# Editing a minibinder against ARR22

The target is the two-component response regulator ARR22 from Phaseoleae, possibly a single domain of it.

Target sequence: MEGQSSNKRKAIAEPEWDYEFSALVVEEDADVRMAHKEILTLVGARTCDTVGNGQEAVNLHLNGKTFDLILMDFDMPGGDGFVTTNKLRSMGVHSLILSVSGPCSQDTVQRFLKEIPIDGHYIKPLTVQMLQEALQKLNLKP

Starting binder sequence: MRKDEREIKLFKFYLRATKKTIKKLAKMAENGDIDEEIIEILLKSIWNIILVEIYLFKRFIKRRKKER

In silico complex, binder last:
Amino acid sequence: MEGQSSNKRKAIAEPEWDYEFSALVVEEDADVRMAHKEILTLVGARTCDTVGNGQEAVNLHLNGKTFDLILMDFDMPGGDGFVTTNKLRSMGVHSLILSVSGPCSQDTVQRFLKEIPIDGHYIKPLTVQMLQEALQKLNLKP
Amino acid sequence: MRKDEREIKLFKFYLRATKKTIKKLAKMAENGDIDEEIIEILLKSIWNIILVEIYLFKRFIKRRKKER
């Protein structure tokens, strides 16, 4: 019955003004970027920053920003999402990175999971159910 | 932005995604392009969008009841 004690508190934690998790959306398409930010907010993101490319994501981290969850677009040109994910990991970023892409084969998805240091992959459009499922697996609770 | 405005904006986004997906399926049918795996992915995408639309609708209705 754990859900109830954590329901209202990770209790020992002091400030509870922002409650859930911090998120970063890395997405070139403005409509998708907005939709992903809004759906993350719906599932309980305390904060959700957005950037339009991998370099901006790296710059946020160089400036000291940290995130619990990163939604990484794998449709960006030139493999920018792949390159950025590897770069962030090399910088010591341990955020949960969930990649997203348009329709692709299951073989391609398995290749991403095997070769790129992500924690999961989803086919666009991203849904509330997908996010809730991912957060449960990663012990992040709304 | 108001919470109901956010939910409506998301609903419209998913509605546009549905239209794009249906358009792609129609184009594949028109061209005789039988890629069974991609067709399945597109159909699953439509189903997942319906689930999100139902979720957003339930939230919208619940909020309206609170405002009364």

The structures and outcomes described here all come from computational predictions of the interface, and none has been measured.

## Round 1: L10N

L10N sharply reduces predicted binding. In the starting design, L10 lies on the binder's first helix, against target A35, E38 and I39. With asparagine, the binder cannot be placed reliably, probably because a polar amide is a poor substitute for leucine on this largely nonpolar patch.

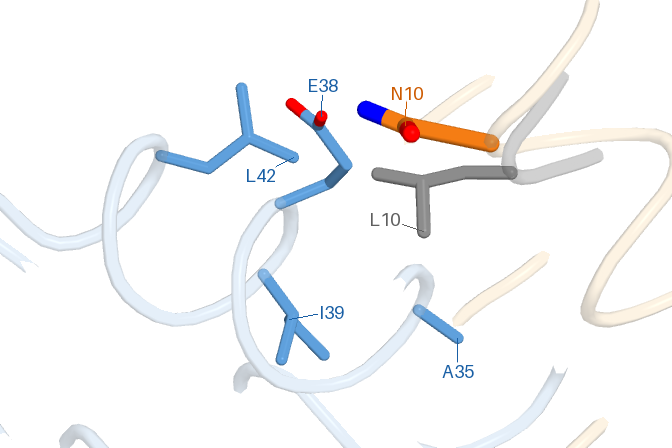
L10N near target A35, E38, I39 and L42, with the variant laid onto the earlier pose, the old side chain gray, the new one orange and target residues blue. These views use one predicted model apiece and draw its polar contacts as dashes; some don't hold up in repeat predictions, and the text doesn't count them.

## Round 2: I49P

The I49P variant underperforms in silico. I49, on the binder's second helix, rests against target P125, and the variant's pose is uncertain. A mid-helix proline removes a backbone hydrogen bond, so distortion may matter as much as the lost side chain.

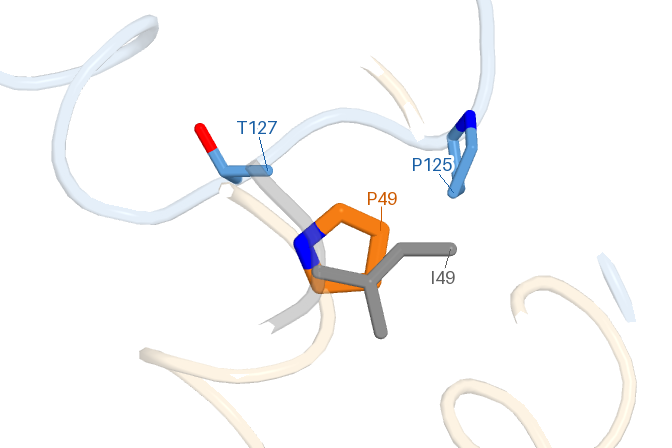
I49P beside target P125 and T127.

## Round 3: Y14W and S45W

Together, Y14W and S45W lower predicted affinity. Binder Y14 contacts target I39, P125 and L126 and hydrogen-bonds to the L126 backbone, while binder S45 only grazes target K124 and P125. The variant has no dependable pose. Losing the tyrosine hydroxyl or crowding the site with two indoles could each be responsible.

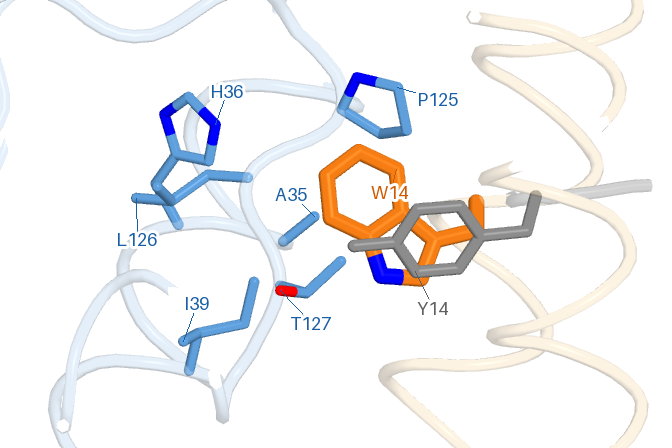
Y14W among target A35, H36, I39, P125, L126 and T127.

## Round 4: F13L

Predicted binding falls steeply with F13L. The binder's F13 ring covers D31, V32 and A35 on a target helix, and with leucine the docking becomes uncertain. Leucine is still hydrophobic, so this design may depend on the ring's broader coverage.

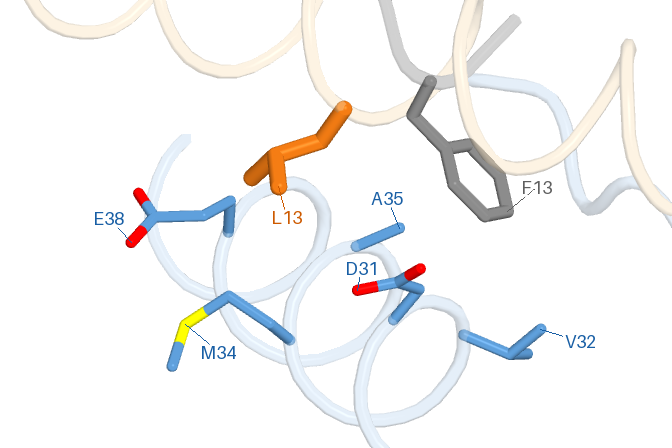
F13L facing target D31, V32, M34, A35 and E38.

## Round 5: R59F

R59F underperforms badly in silico. Binder R59, late in the second helix, leans on target L42, and the variant finds no clear placement. Phenylalanine would seem a reasonable partner for leucine, so that contact alone does not explain the drop.

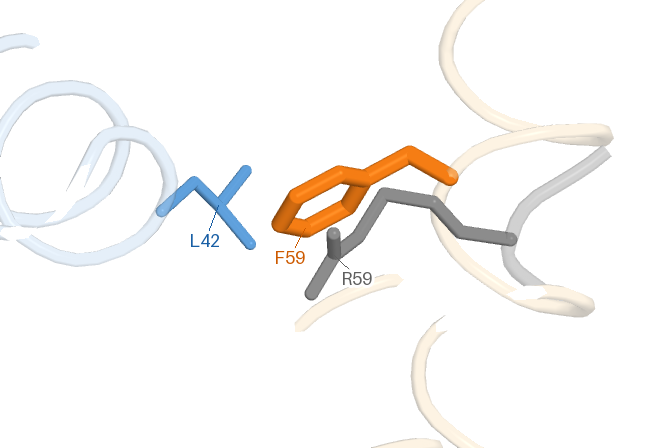
R59F near target L42, with the variant laid onto the earlier pose.

## Round 6: R16Q

With R16Q, predicted binding is essentially unchanged. Binder R16 only brushes target D31, and glutamine makes no lasting contact, suggesting that the arginine contributes little at this stage. The edit is not kept, and the starting sequence remains the working design.

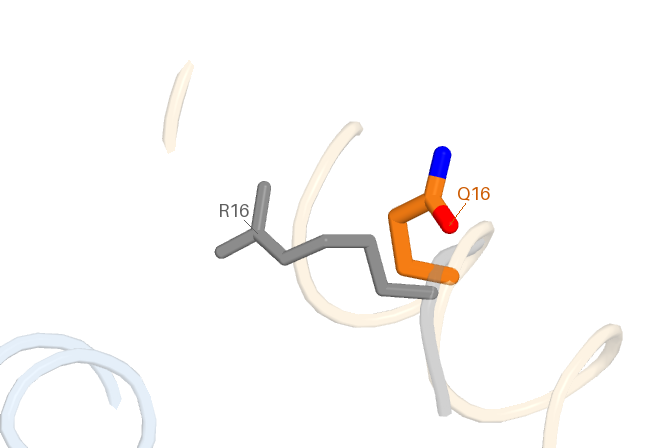
R16Q, with the old binder laid onto the new pose and no target residue close enough to draw.

## Round 7: R6Y

Predicted affinity decreases greatly with R6Y. Binder R6 lies along target E38 and forms a salt bridge with it. Tyrosine cannot supply the positive charge, which plausibly explains why the binder no longer settles into a defined pose.

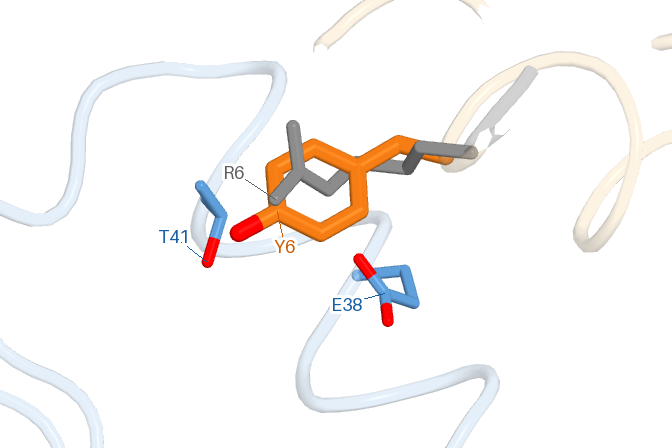
R6Y next to target E38 and T41.

## Round 8: R6D and F13M

Pairing R6D with F13M strongly reduces predicted binding, and the pose is unresolved. Aspartate would bring a like charge toward target E38, while methionine removes the ring over target D31, V32 and A35. Single edits at both positions have already been costly, so either could account for this.

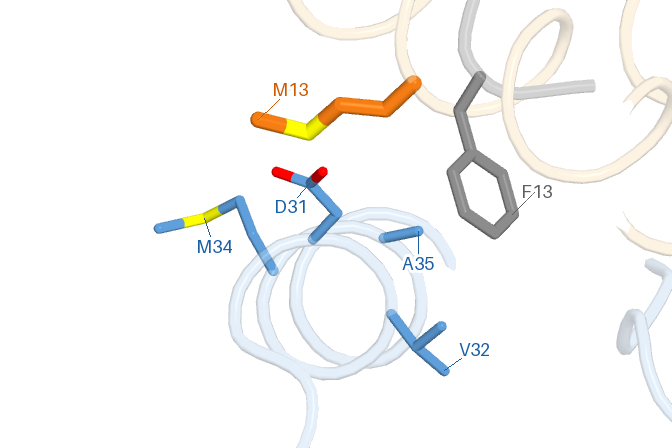
F13M near target D31, V32, M34 and A35.

## Round 9: S45Q

S45Q outperforms the working design by a wide margin in silico and is carried forward. Where serine just skimmed target K124 and P125, glutamine hydrogen-bonds to the backbone of target I123, K124 and P125. Its extra length seems to bring an amide, both donor and acceptor, within reach of exposed main chain. That apparently outweighs losing the contact between binder I41 and target P103.

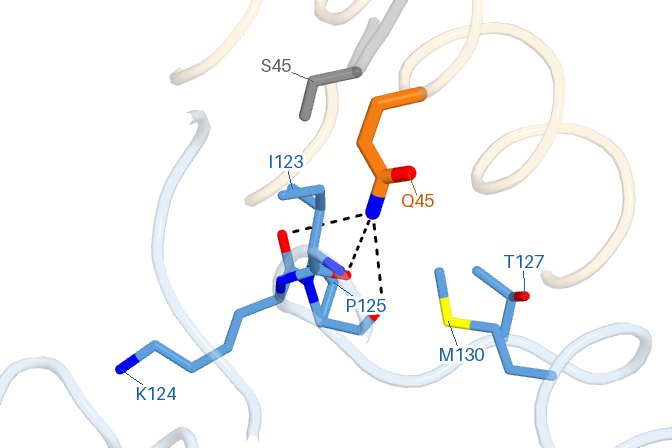
S45Q alongside target I123, K124, P125, T127 and M130.

## Round 10: N48K

N48K causes a large drop in predicted affinity and is discarded. Binder N48 sits at the fringe of target T127 and Q129, yet lysine leaves the placement in doubt. A long, charged side chain may fit poorly here, though such light contacts do not explain so large an effect.

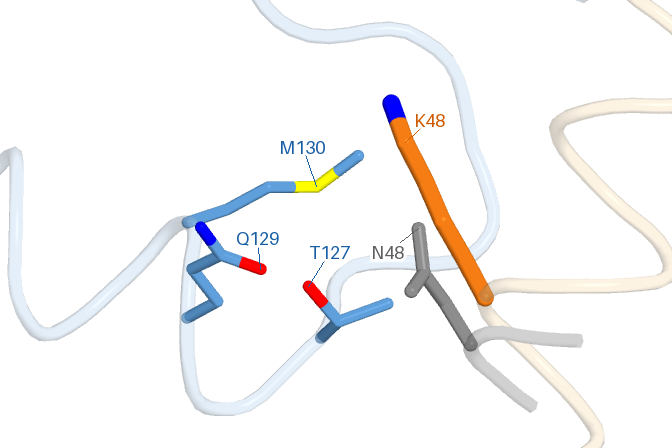
N48K near target T127, Q129 and M130.

## Round 11: F13V and K65R

Combined, F13V and K65R fall far behind the working design in silico. Binder F13 now touches target P125 as well as D31, V32 and A35, whereas binder K65 has no persistent target contact. The variant cannot be docked with confidence. Losing the ring is the likelier cause, but the edits are not separated here.

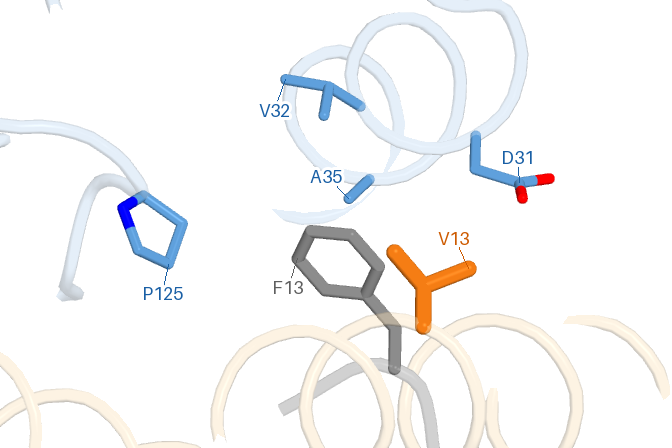
F13V opposite target D31, V32, A35 and P125.

## Round 12: T21Y

Predicted binding improves with T21Y, which joins Q45 in the working design. Threonine, on the binder's first helix, made no consistent contact. Tyrosine reaches target P103 and hydrogen-bonds to the backbone of target K124. It likely suits these loops because its ring can lie against proline while its hydroxyl meets the main chain.

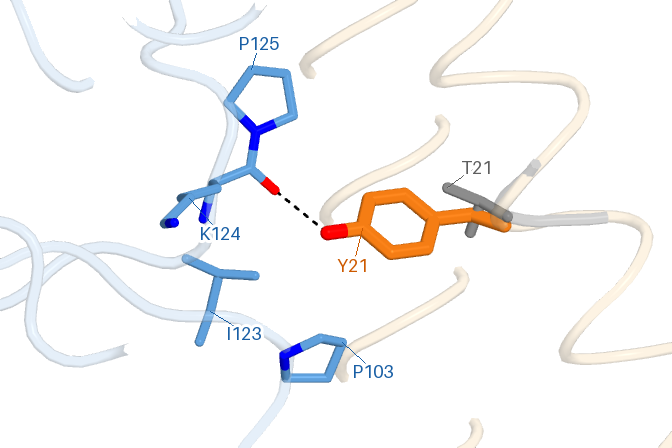
T21Y with target P103, I123, K124 and P125.

## Round 13: A17Y and V52G

Predicted affinity increases with A17Y and V52G, and both are kept. Binder A17 touched only target P125, while Y17 spans target V32 and P125. On the binder's second helix, V52 lay against target T127 and V128, and G52 hardly meets T127.

The neighbors adjust too. Binder Y14 gains target T127, binder R16 forms a salt bridge with target D31, and binder N48 shifts from target T127 to M130. Binder E7 loses target L42. The added ring is an appealing explanation, but glycine may also let the helix reseat, so neither edit earns the credit alone.

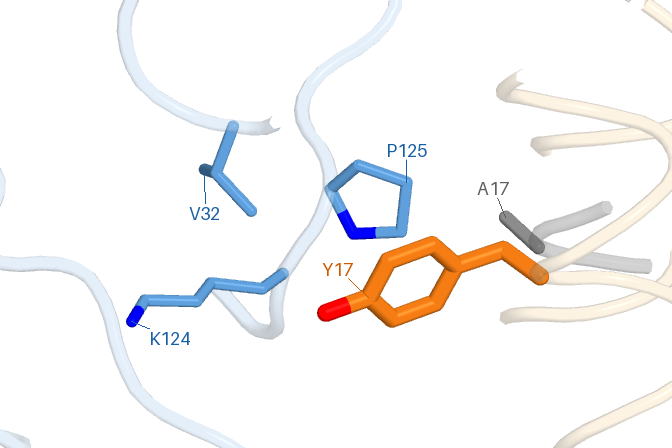
A17Y beside target V32, K124 and P125.

## Round 14: L10F

L10F markedly reduces predicted binding and is dropped. Phenylalanine keeps target E38 and I39 but trades A35 for L42. Binder R6 stops packing against target E38, although binder Y21 picks up target K124. The ring may be too bulky for leucine's seat. Taken with L10N, this suggests that position 10 needs both nonpolar character and a close fit.

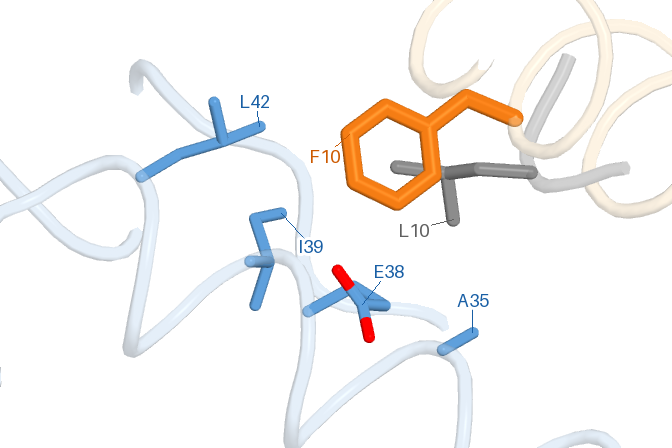
L10F against target A35, E38, I39 and L42.

## Round 15: F13Y and I38M

With F13Y and I38M, the variant underperforms substantially in silico, so neither is kept. Binder Y13 retains target V32, A35 and P125, loses D31 and hydrogen-bonds to H36. Binder M38 adds target P103 to the C104 contact that isoleucine made. Binder Y17 and Y21 gain target K124, while binder N48 loses target M130. These contacts offer no clear reason for the decline, and they show that an added hydrogen bond need not improve a prediction.

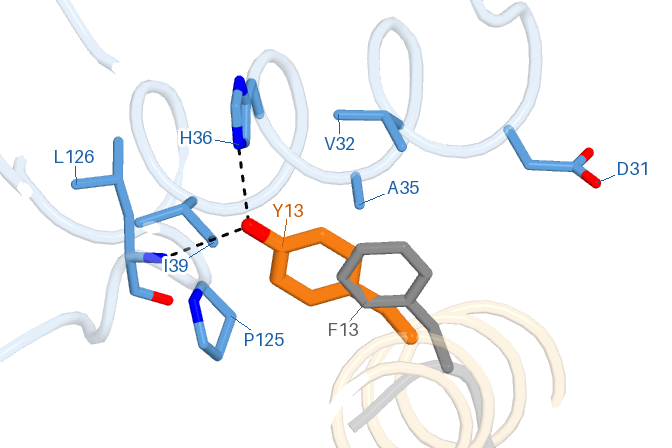
F13Y among target D31, V32, A35, H36, I39, P125 and L126.

## Round 16: F13V

On its own, F13V leaves predicted binding about level, and the working design keeps F13. Valine still touches target D31 and A35 but gives up V32 and P125. Binder R16 gains a salt bridge to target D29, and binder Y17 gains target K124.

The contrast with rounds 4 and 11 may come from binder Y17, which was absent then and now covers both residues that valine gives up. Other positions also differ, so that remains an inference.

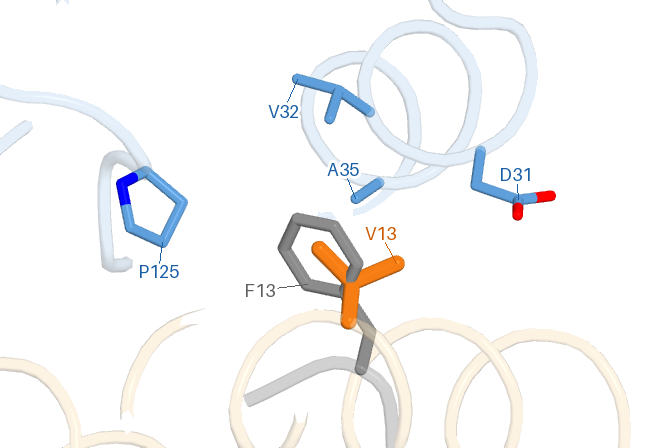
F13V near target D31, V32, A35 and P125.

## The final design

The best design comes from round 13 and carries A17Y, T21Y, S45Q and V52G. It far outperforms the starting binder in silico, and its interface is predicted with confidence.

Final binder sequence: MRKDEREIKLFKFYLRYTKKYIKKLAKMAENGDIDEEIIEILLKQIWNIILGEIYLFKRFIKRRKKER

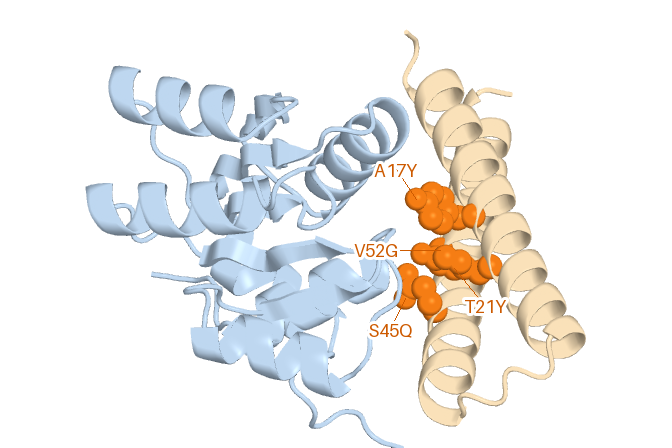
The final complex, with the target pale blue, the binder pale orange and the side chains that differ from the start as orange spheres.

## What this target wants from a binder

The predictions favor a binder that engages the target backbone from I123 to L126 while packing around P125. Glutamine at binder position 45 gives the clearest gain, and tyrosine at 21 adds both a backbone hydrogen bond and contact with target P103. Binder Y14 and I49 complete this patch and are best retained, though Y14 was only changed in a pair. Y17 and G52 are favored together.

Along the target helix from D31 to L42, the predictions favor arginine at binder position 6 to pair with target E38, and leucine at 10 to fit against target A35 and I39. Phenylalanine is the safest choice at 13, although valine is tolerated in the final background. Binder N48 and R59 are also worth keeping, for reasons their contacts leave unclear.

The predictions disfavor removing the positive charge at binder position 6, asparagine or phenylalanine at 10, lysine at 48, proline at 49, phenylalanine at 59, and paired tryptophans at 14 and 45.